Side-chain replacements in a minibinder against the Leptospira divalent ion tolerance protein

The target is the divalent ion tolerance protein from Leptospira: MEFEIEYVTVYTTFPSKAEAKETAKILVTEKLAACANLIDQMESIYVWNEQLEETTEVVCLLKTTMEKSEPLIQRIRDLHSYDIPCIVGWPILKGNPSYLDWIRKSL

The starting binder is: QRLSYSELVARFRRALRAADRRLRAALGEEPDPHRLTPEQERATREFKRAAEAGDTEAMLRLIRALQ

Backbone model:
Amino acid sequence: MEFEIEYVTVYTTFPSKAEAKETAKILVTEKLAACANLIDQMESIYVWNEQLEETTEVVCLLKTTMEKSEPLIQRIRDLHSYDIPCIVGWPILKGNPSYLDWIRKSL
Amino acid sequence: QRLSYSELVARFRRALRAADRRLRAALGEEPDPHRLTPEQERATREFKRAAEAGDTEAMLRLIRALQ
């Protein structure tokens, strides 16, 4: 149930490590996310313009509270180079209590 | 007026997206949600180079050129 979800992971992808790192630093500095995890060399496979495409992107996983998830998503949209960026939230249903407390204290 | 780095980045990214949207509208194309165009990559490299040099005037010039 939505009102029971206190913490959210926001998943987004970037065209380069440089952009991902730059954006993550801004988001953490502005206290919209407690931390960002960057995973380089992610392969994307999709259809675009009727062609099967393959590209390499960077995954960015951001930990935040439910209350900050909407402004976080908006700020990612504002900072992102893609016109239609992948930005999706996943509820954190359970976790290490001291880590979850750290997320809130960081914001 | 002195703009923060994050505001310059946001302005650049907004201008980059707006310029691409105008081009795609003229061509009847949808955006690619997983890739930049070569032109966007070049503009991004130029902006990054200006930022690394601390050259705010060059950063603003690059933003204006996209508008």

All structures and outcomes here are computed predictions, not laboratory measurements.

1. R13M and R21L replace two arginines in the binder's first helix. Arg13 forms salt bridges with target Glu19 and Glu22, and Arg21 with target Asp83. With both replacements included, the binder is predicted to fall far behind the starting design, so they are dropped. No reliable complex emerges, plausibly because greasy side chains cannot pair with these acids.

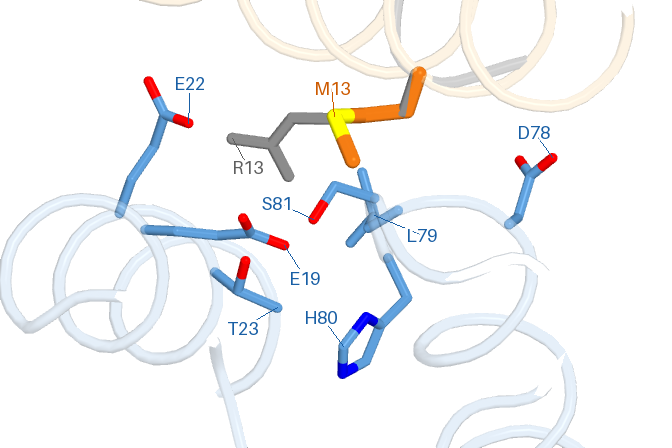
R13M is overlaid on the earlier pose near target Glu19 and Glu22, with the old side chain gray, the new one orange and the target blue. Dashes in these pictures mark polar contacts in a single prediction; some don't hold up in repeat predictions, and the text doesn't count them.

2. D32P and R35P alter the binder's loop, where Asp32 hydrogen-bonds to target Tyr46 and Arg35 pairs with target Glu53. Together they are a major setback for predicted binding and are discarded. The binder's placement becomes uncertain. Proline cannot supply either interaction and may also distort the loop.

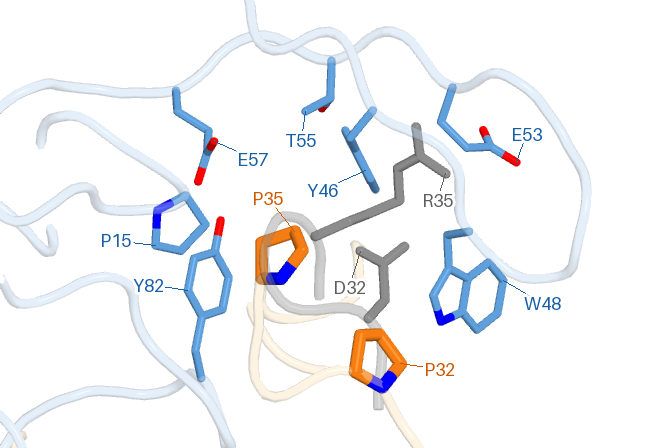
D32P and R35P are overlaid on the earlier pose near target Tyr46, Trp48 and Glu53.

3. R21Q changes the binder's partner for target Asp83, while Q40V replaces a second-helix residue that grazes target Ser81. In the model, the pair appears to impair binding and is not kept. Gln21 still hydrogen-bonds to the aspartate, and Val40 makes no lasting contact. A neutral amide may be a poor substitute for the salt bridge.

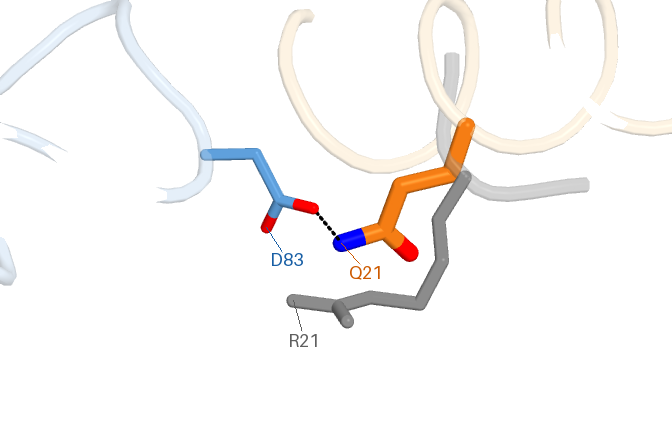
R21Q is shown with target Asp83.

4. R17Q, R24I and L36M come next. Binder Arg17 hydrogen-bonds to the target backbone at Arg77, Asp78 and His80, Arg24 brushes target Trp48, and Leu36 rests against target Pro15, Ser81 and Tyr82. Adding all three should make binding much weaker, so the starting design stays. No dependable pose results. Shorter, uncharged glutamine may serve those backbone oxygens poorly, though any of the replacements could be responsible.

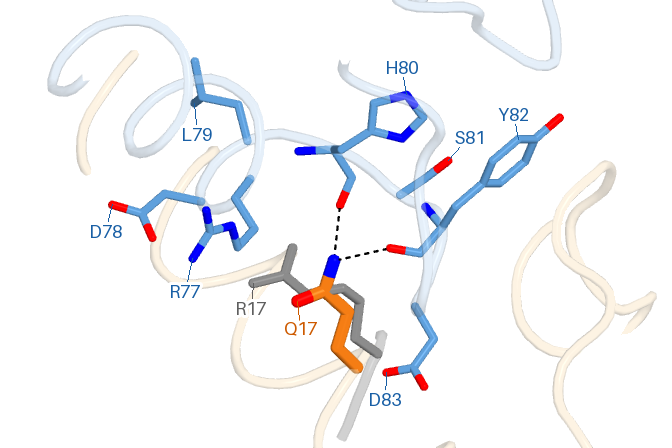
R17Q is shown beside target residues Arg77 through Asp83.

5. R13K and R17K replace the binder arginines that grip target Glu19, Glu22 and the backbone around His80. They make for a better predicted binder, which becomes the best design so far. Lys13 keeps the bonds to target Glu19 and the Leu79 backbone, while Lys17 still reaches the backbone of Arg77 and His80. Lysine preserves the positive charge, but several contacts disappear, so the contacts alone do not explain the gain.

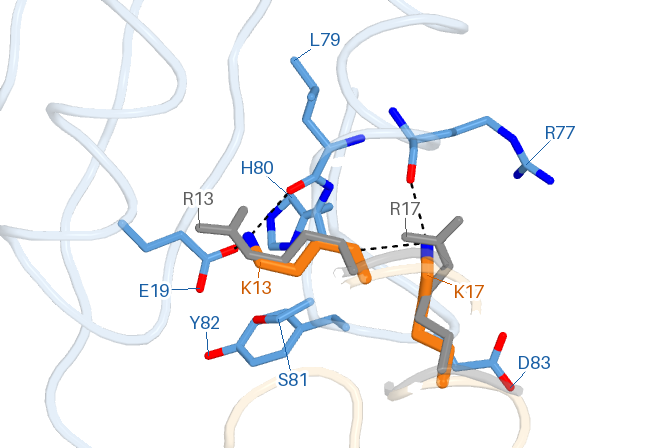
R13K and R17K are shown with target Glu19, Arg77, Leu79 and His80.

6. L16R, R21M and L36K affect the binder's light touch on target Ser81, its salt bridge to Asp83 and its packing against Pro15 and Tyr82, respectively. With these included, the binder is expected to badly underperform the best design so far, and they are abandoned. The model finds no convincing pose. Losing the bridge and putting charge into a packing site are both possible causes.

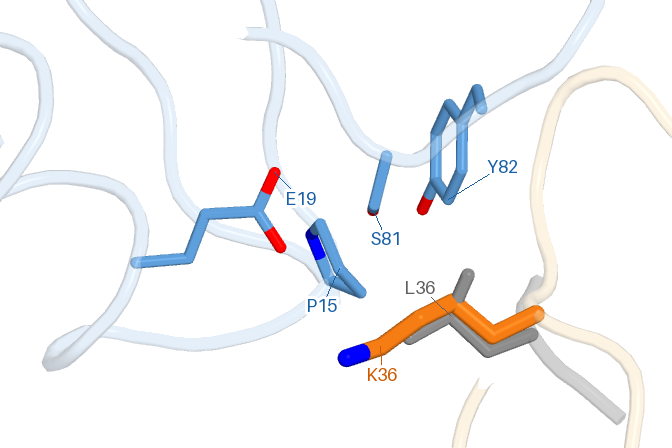
L36K is shown near target Pro15, Ser81 and Tyr82.

7. A10M, R24V and P33F replace binder Ala10, which skims target Arg75, Asp78 and Leu79, Arg24, now against target Trp48, and Pro33, against target Ile84. The set is a severe setback for modeled binding and is left behind. With no trustworthy pose, crowding by methionine or phenylalanine is only a guess.

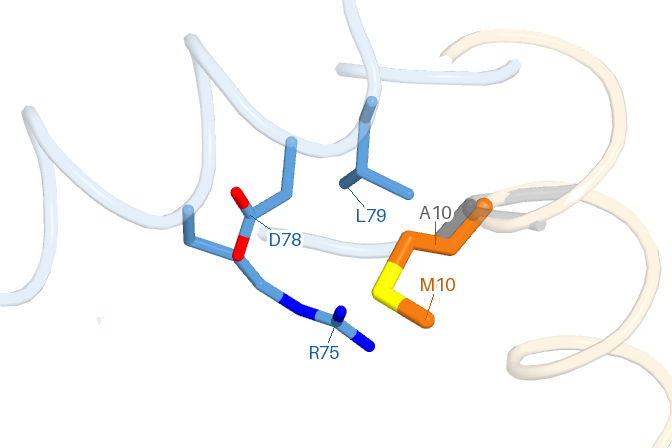
A10M is overlaid on the earlier pose near target Arg75, Asp78 and Leu79.

8. S4P and T44I change binder residues with no stable target contact, while D32N changes the loop aspartate lying against target Tyr46 and Trp48. The combination appears to enhance predicted binding and is carried forward. Asn32 keeps that packing and switches its hydrogen bond from Tyr46 to target Glu53, and Ile44 grazes target Ser81. Binder Glu7 and Arg24 gain salt bridges to target Arg75 and Asp83, respectively. Removing negative charge near Glu53 may help, but that effect is not isolated.

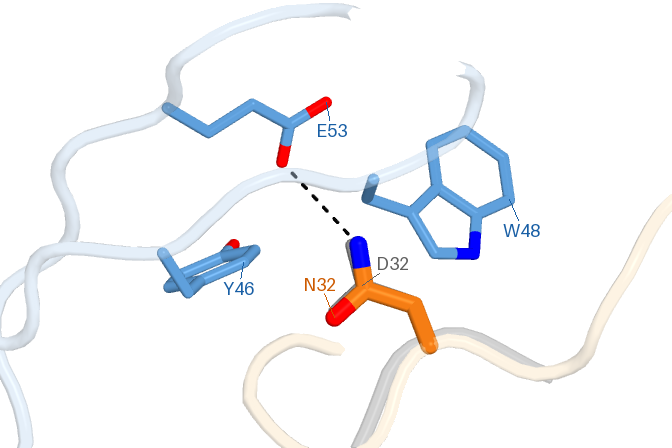
D32N is shown with target Tyr46, Trp48 and Glu53.

9. R2E and D20N replace two binder residues that make no consistent contact with the target. Adding them should leave binding about the same, and they are not adopted. Asn20 gains a hydrogen bond to target Asp83 while binder Arg24 loses its bridge to that residue, so the changes may cancel.

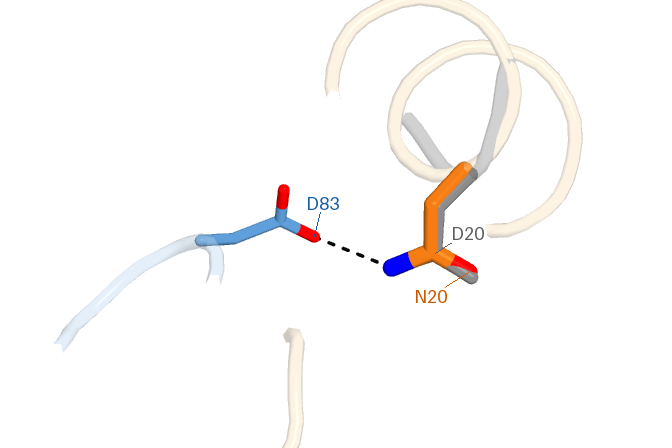
D20N is shown with target Asp83.

10. K13R, H34R and R35K replace binder Lys13, paired with target Glu19, His34, hydrogen-bonded to target Glu57 and packed against Tyr46, and Arg35, paired with target Glu53. They make for a far worse predicted binder and are rejected. Arg13 and Lys35 still form salt bridges, but Arg34 loses the Glu57 contact and backbone hydrogen bonds to target Thr55 and Tyr82. That makes position 34 the likeliest culprit.

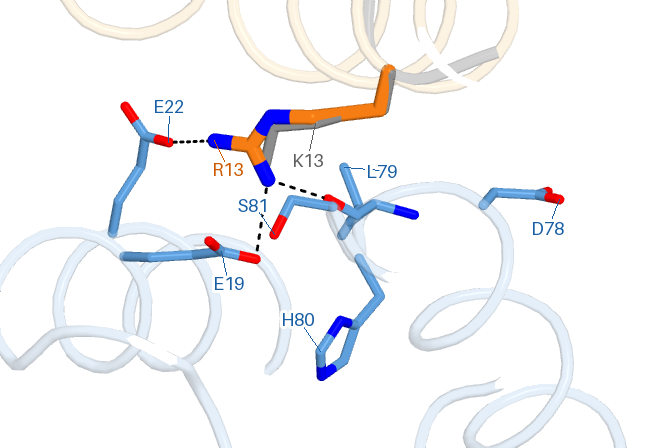
K13R is shown with target Glu19, Glu22 and Leu79 through Ser81.

11. K17R, R21V and L36T change the binder's contacts with the target's Arg77 and His80 backbone, Asp83, and the Pro15 patch, respectively. With all three present, the binder is predicted to trail the best design so far by a wide margin, so none is retained. Arg17 keeps the backbone bonds, but Thr36 no longer reaches Pro15, and binder residues 17, 21 and 24 all let go of Asp83. Those losses probably matter most.

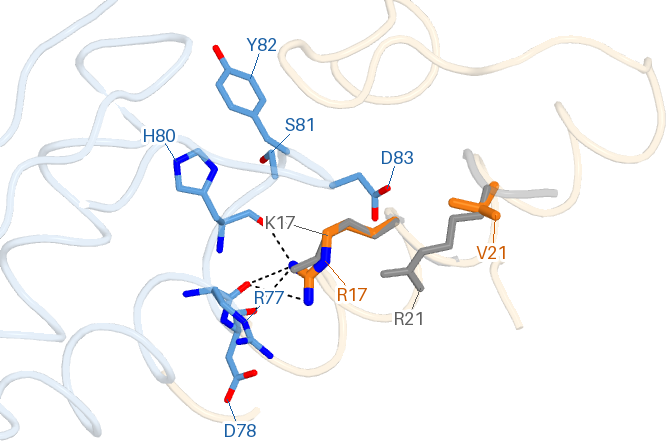
K17R and R21V are shown near target Arg77, His80 and Asp83.

12. A10G and E29Y replace binder residues in light contact near target Leu79 and Trp48, respectively, while H34F replaces the histidine bonded to target Glu57. This is a large setback for predicted binding and is not carried forward. Phe34 packs against target Tyr46, Trp48 and Ile84 but loses the histidine's hydrogen bonds, suggesting that a ring alone is insufficient. Glycine may also loosen the helix.

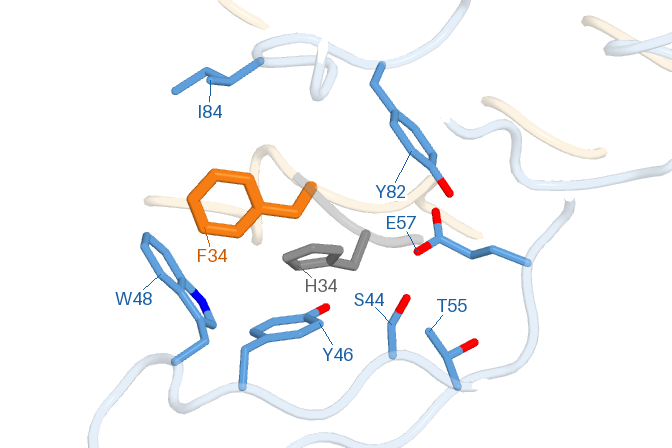
H34F is shown among target Tyr46, Trp48, Glu57 and Ile84.

13. R21H and L36S shorten the binder side chains that meet target Asp83 and the patch of Pro15, Ser81 and Tyr82. In the model they appear to impair binding, and both are dropped. The new residues only graze their partners, consistent with a need for reach and charge at 21 and nonpolar bulk at 36.

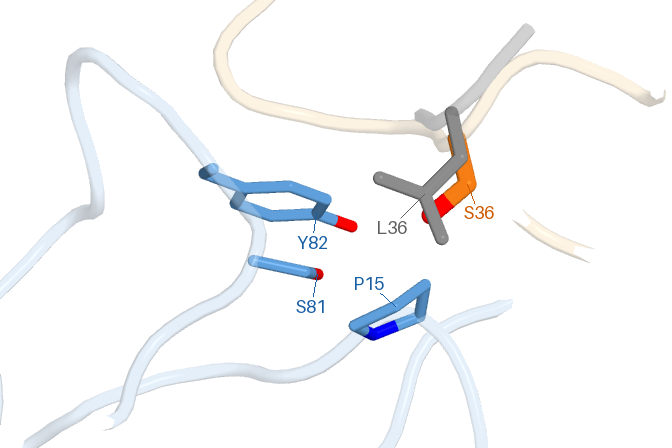
L36S is shown with target Pro15, Ser81 and Tyr82.

14. R14G, R24G and R35K replace three binder arginines, which respectively brush target Asp78, pair with Asp83 and pair with Glu53. Adding them should weaken binding, so they are set aside. Lys35 preserves its salt bridge, whereas neither glycine holds a target contact. The lost Asp83 bridge and a more flexible helix are plausible causes.

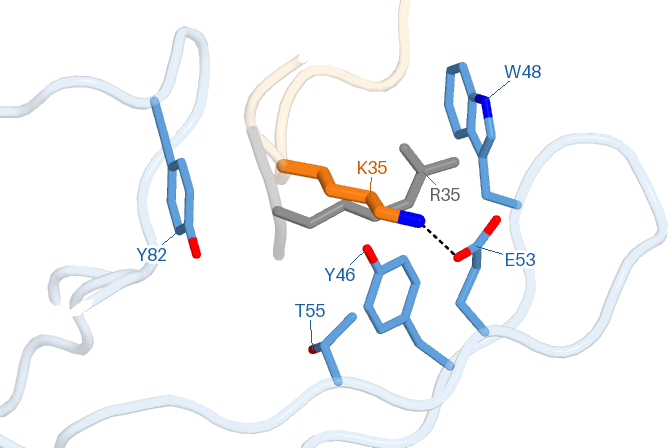
R35K is shown with target Glu53 and Thr55.

15. L23R replaces a binder leucine with no lasting target contact, and K48W a second-helix lysine that skims target Ala18. They make for a better predicted binder, now the best design so far. Arg23 makes no regular contact and binder Trp48 merely grazes target Glu22, so the interface offers no clear explanation.

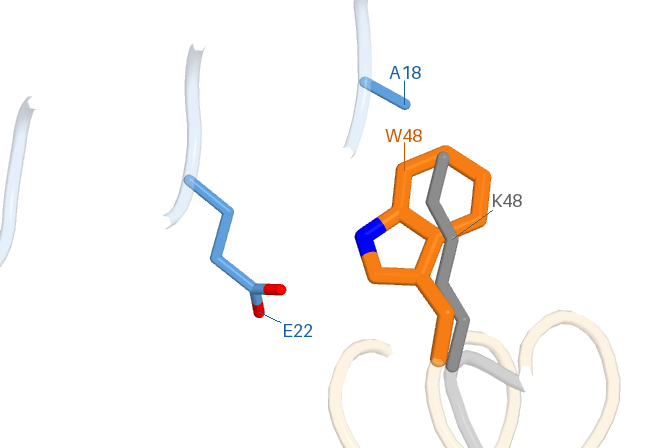
K48W is shown near target Ala18 and Glu22.

16. T37S changes a binder loop residue without stable target contacts, and Q40R the glutamine that brushes target Ser81. With both included, the binder is expected to fall well short of the best design so far, and they are discarded. Arg40 bonds to target Asp83 and the Ser81 backbone, but binder Arg21 loses its Asp83 bridge and Lys17 loses packing on target Ser81 and Tyr82. The new arginine may compete with established contacts.

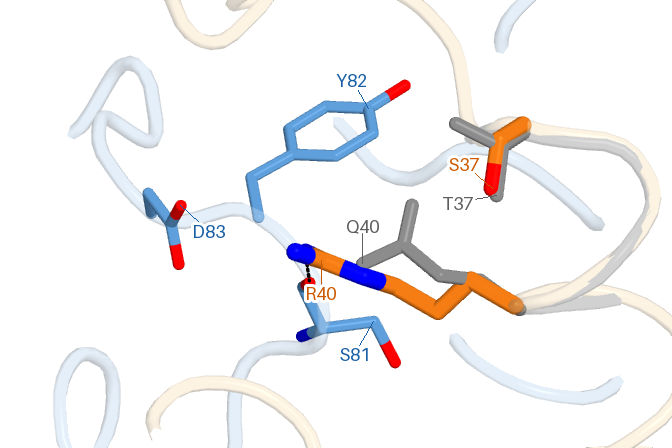
Q40R and T37S are shown near target Ser81, Tyr82 and Asp83.

The overall best is design 15, which carries S4P, R13K, R17K, L23R, D32N, T44I and K48W and is predicted to bind far better than the start: QRLPYSELVARFKRALKAADRRRRAALGEEPNPHRLTPEQERAIREFWRAAEAGDTEAMLRLIRALQ

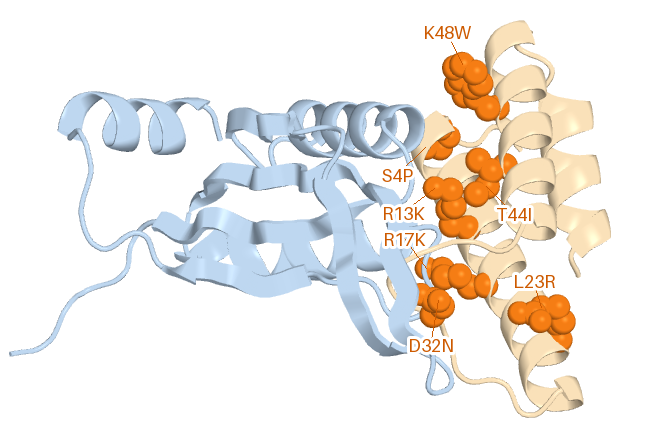
The final complex shows the target in pale blue and the binder in pale orange, with side chains that differ from the start as orange spheres.

The predictions favor a first helix that presents positive charges to the target: lysines at binder positions 13 and 17 for Glu19 and the backbone from Arg77 to His80, and arginines at 21 and 24 for Asp83. In the binder's loop, they favor neutral, polar Asn32 against target Tyr46 and Trp48, hydrogen-bonding His34 at target Glu57, a positive residue at 35 for target Glu53, and leucine at 36 against target Pro15, Ser81 and Tyr82.

They disfavor removing the charge at binder position 21, replacing His34 or Leu36, putting prolines at 32 and 35 or glycines in the first helix, and crowding target Asp83 with an arginine from position 40. Because every design combines replacements, these preferences are inferences from groups of changes.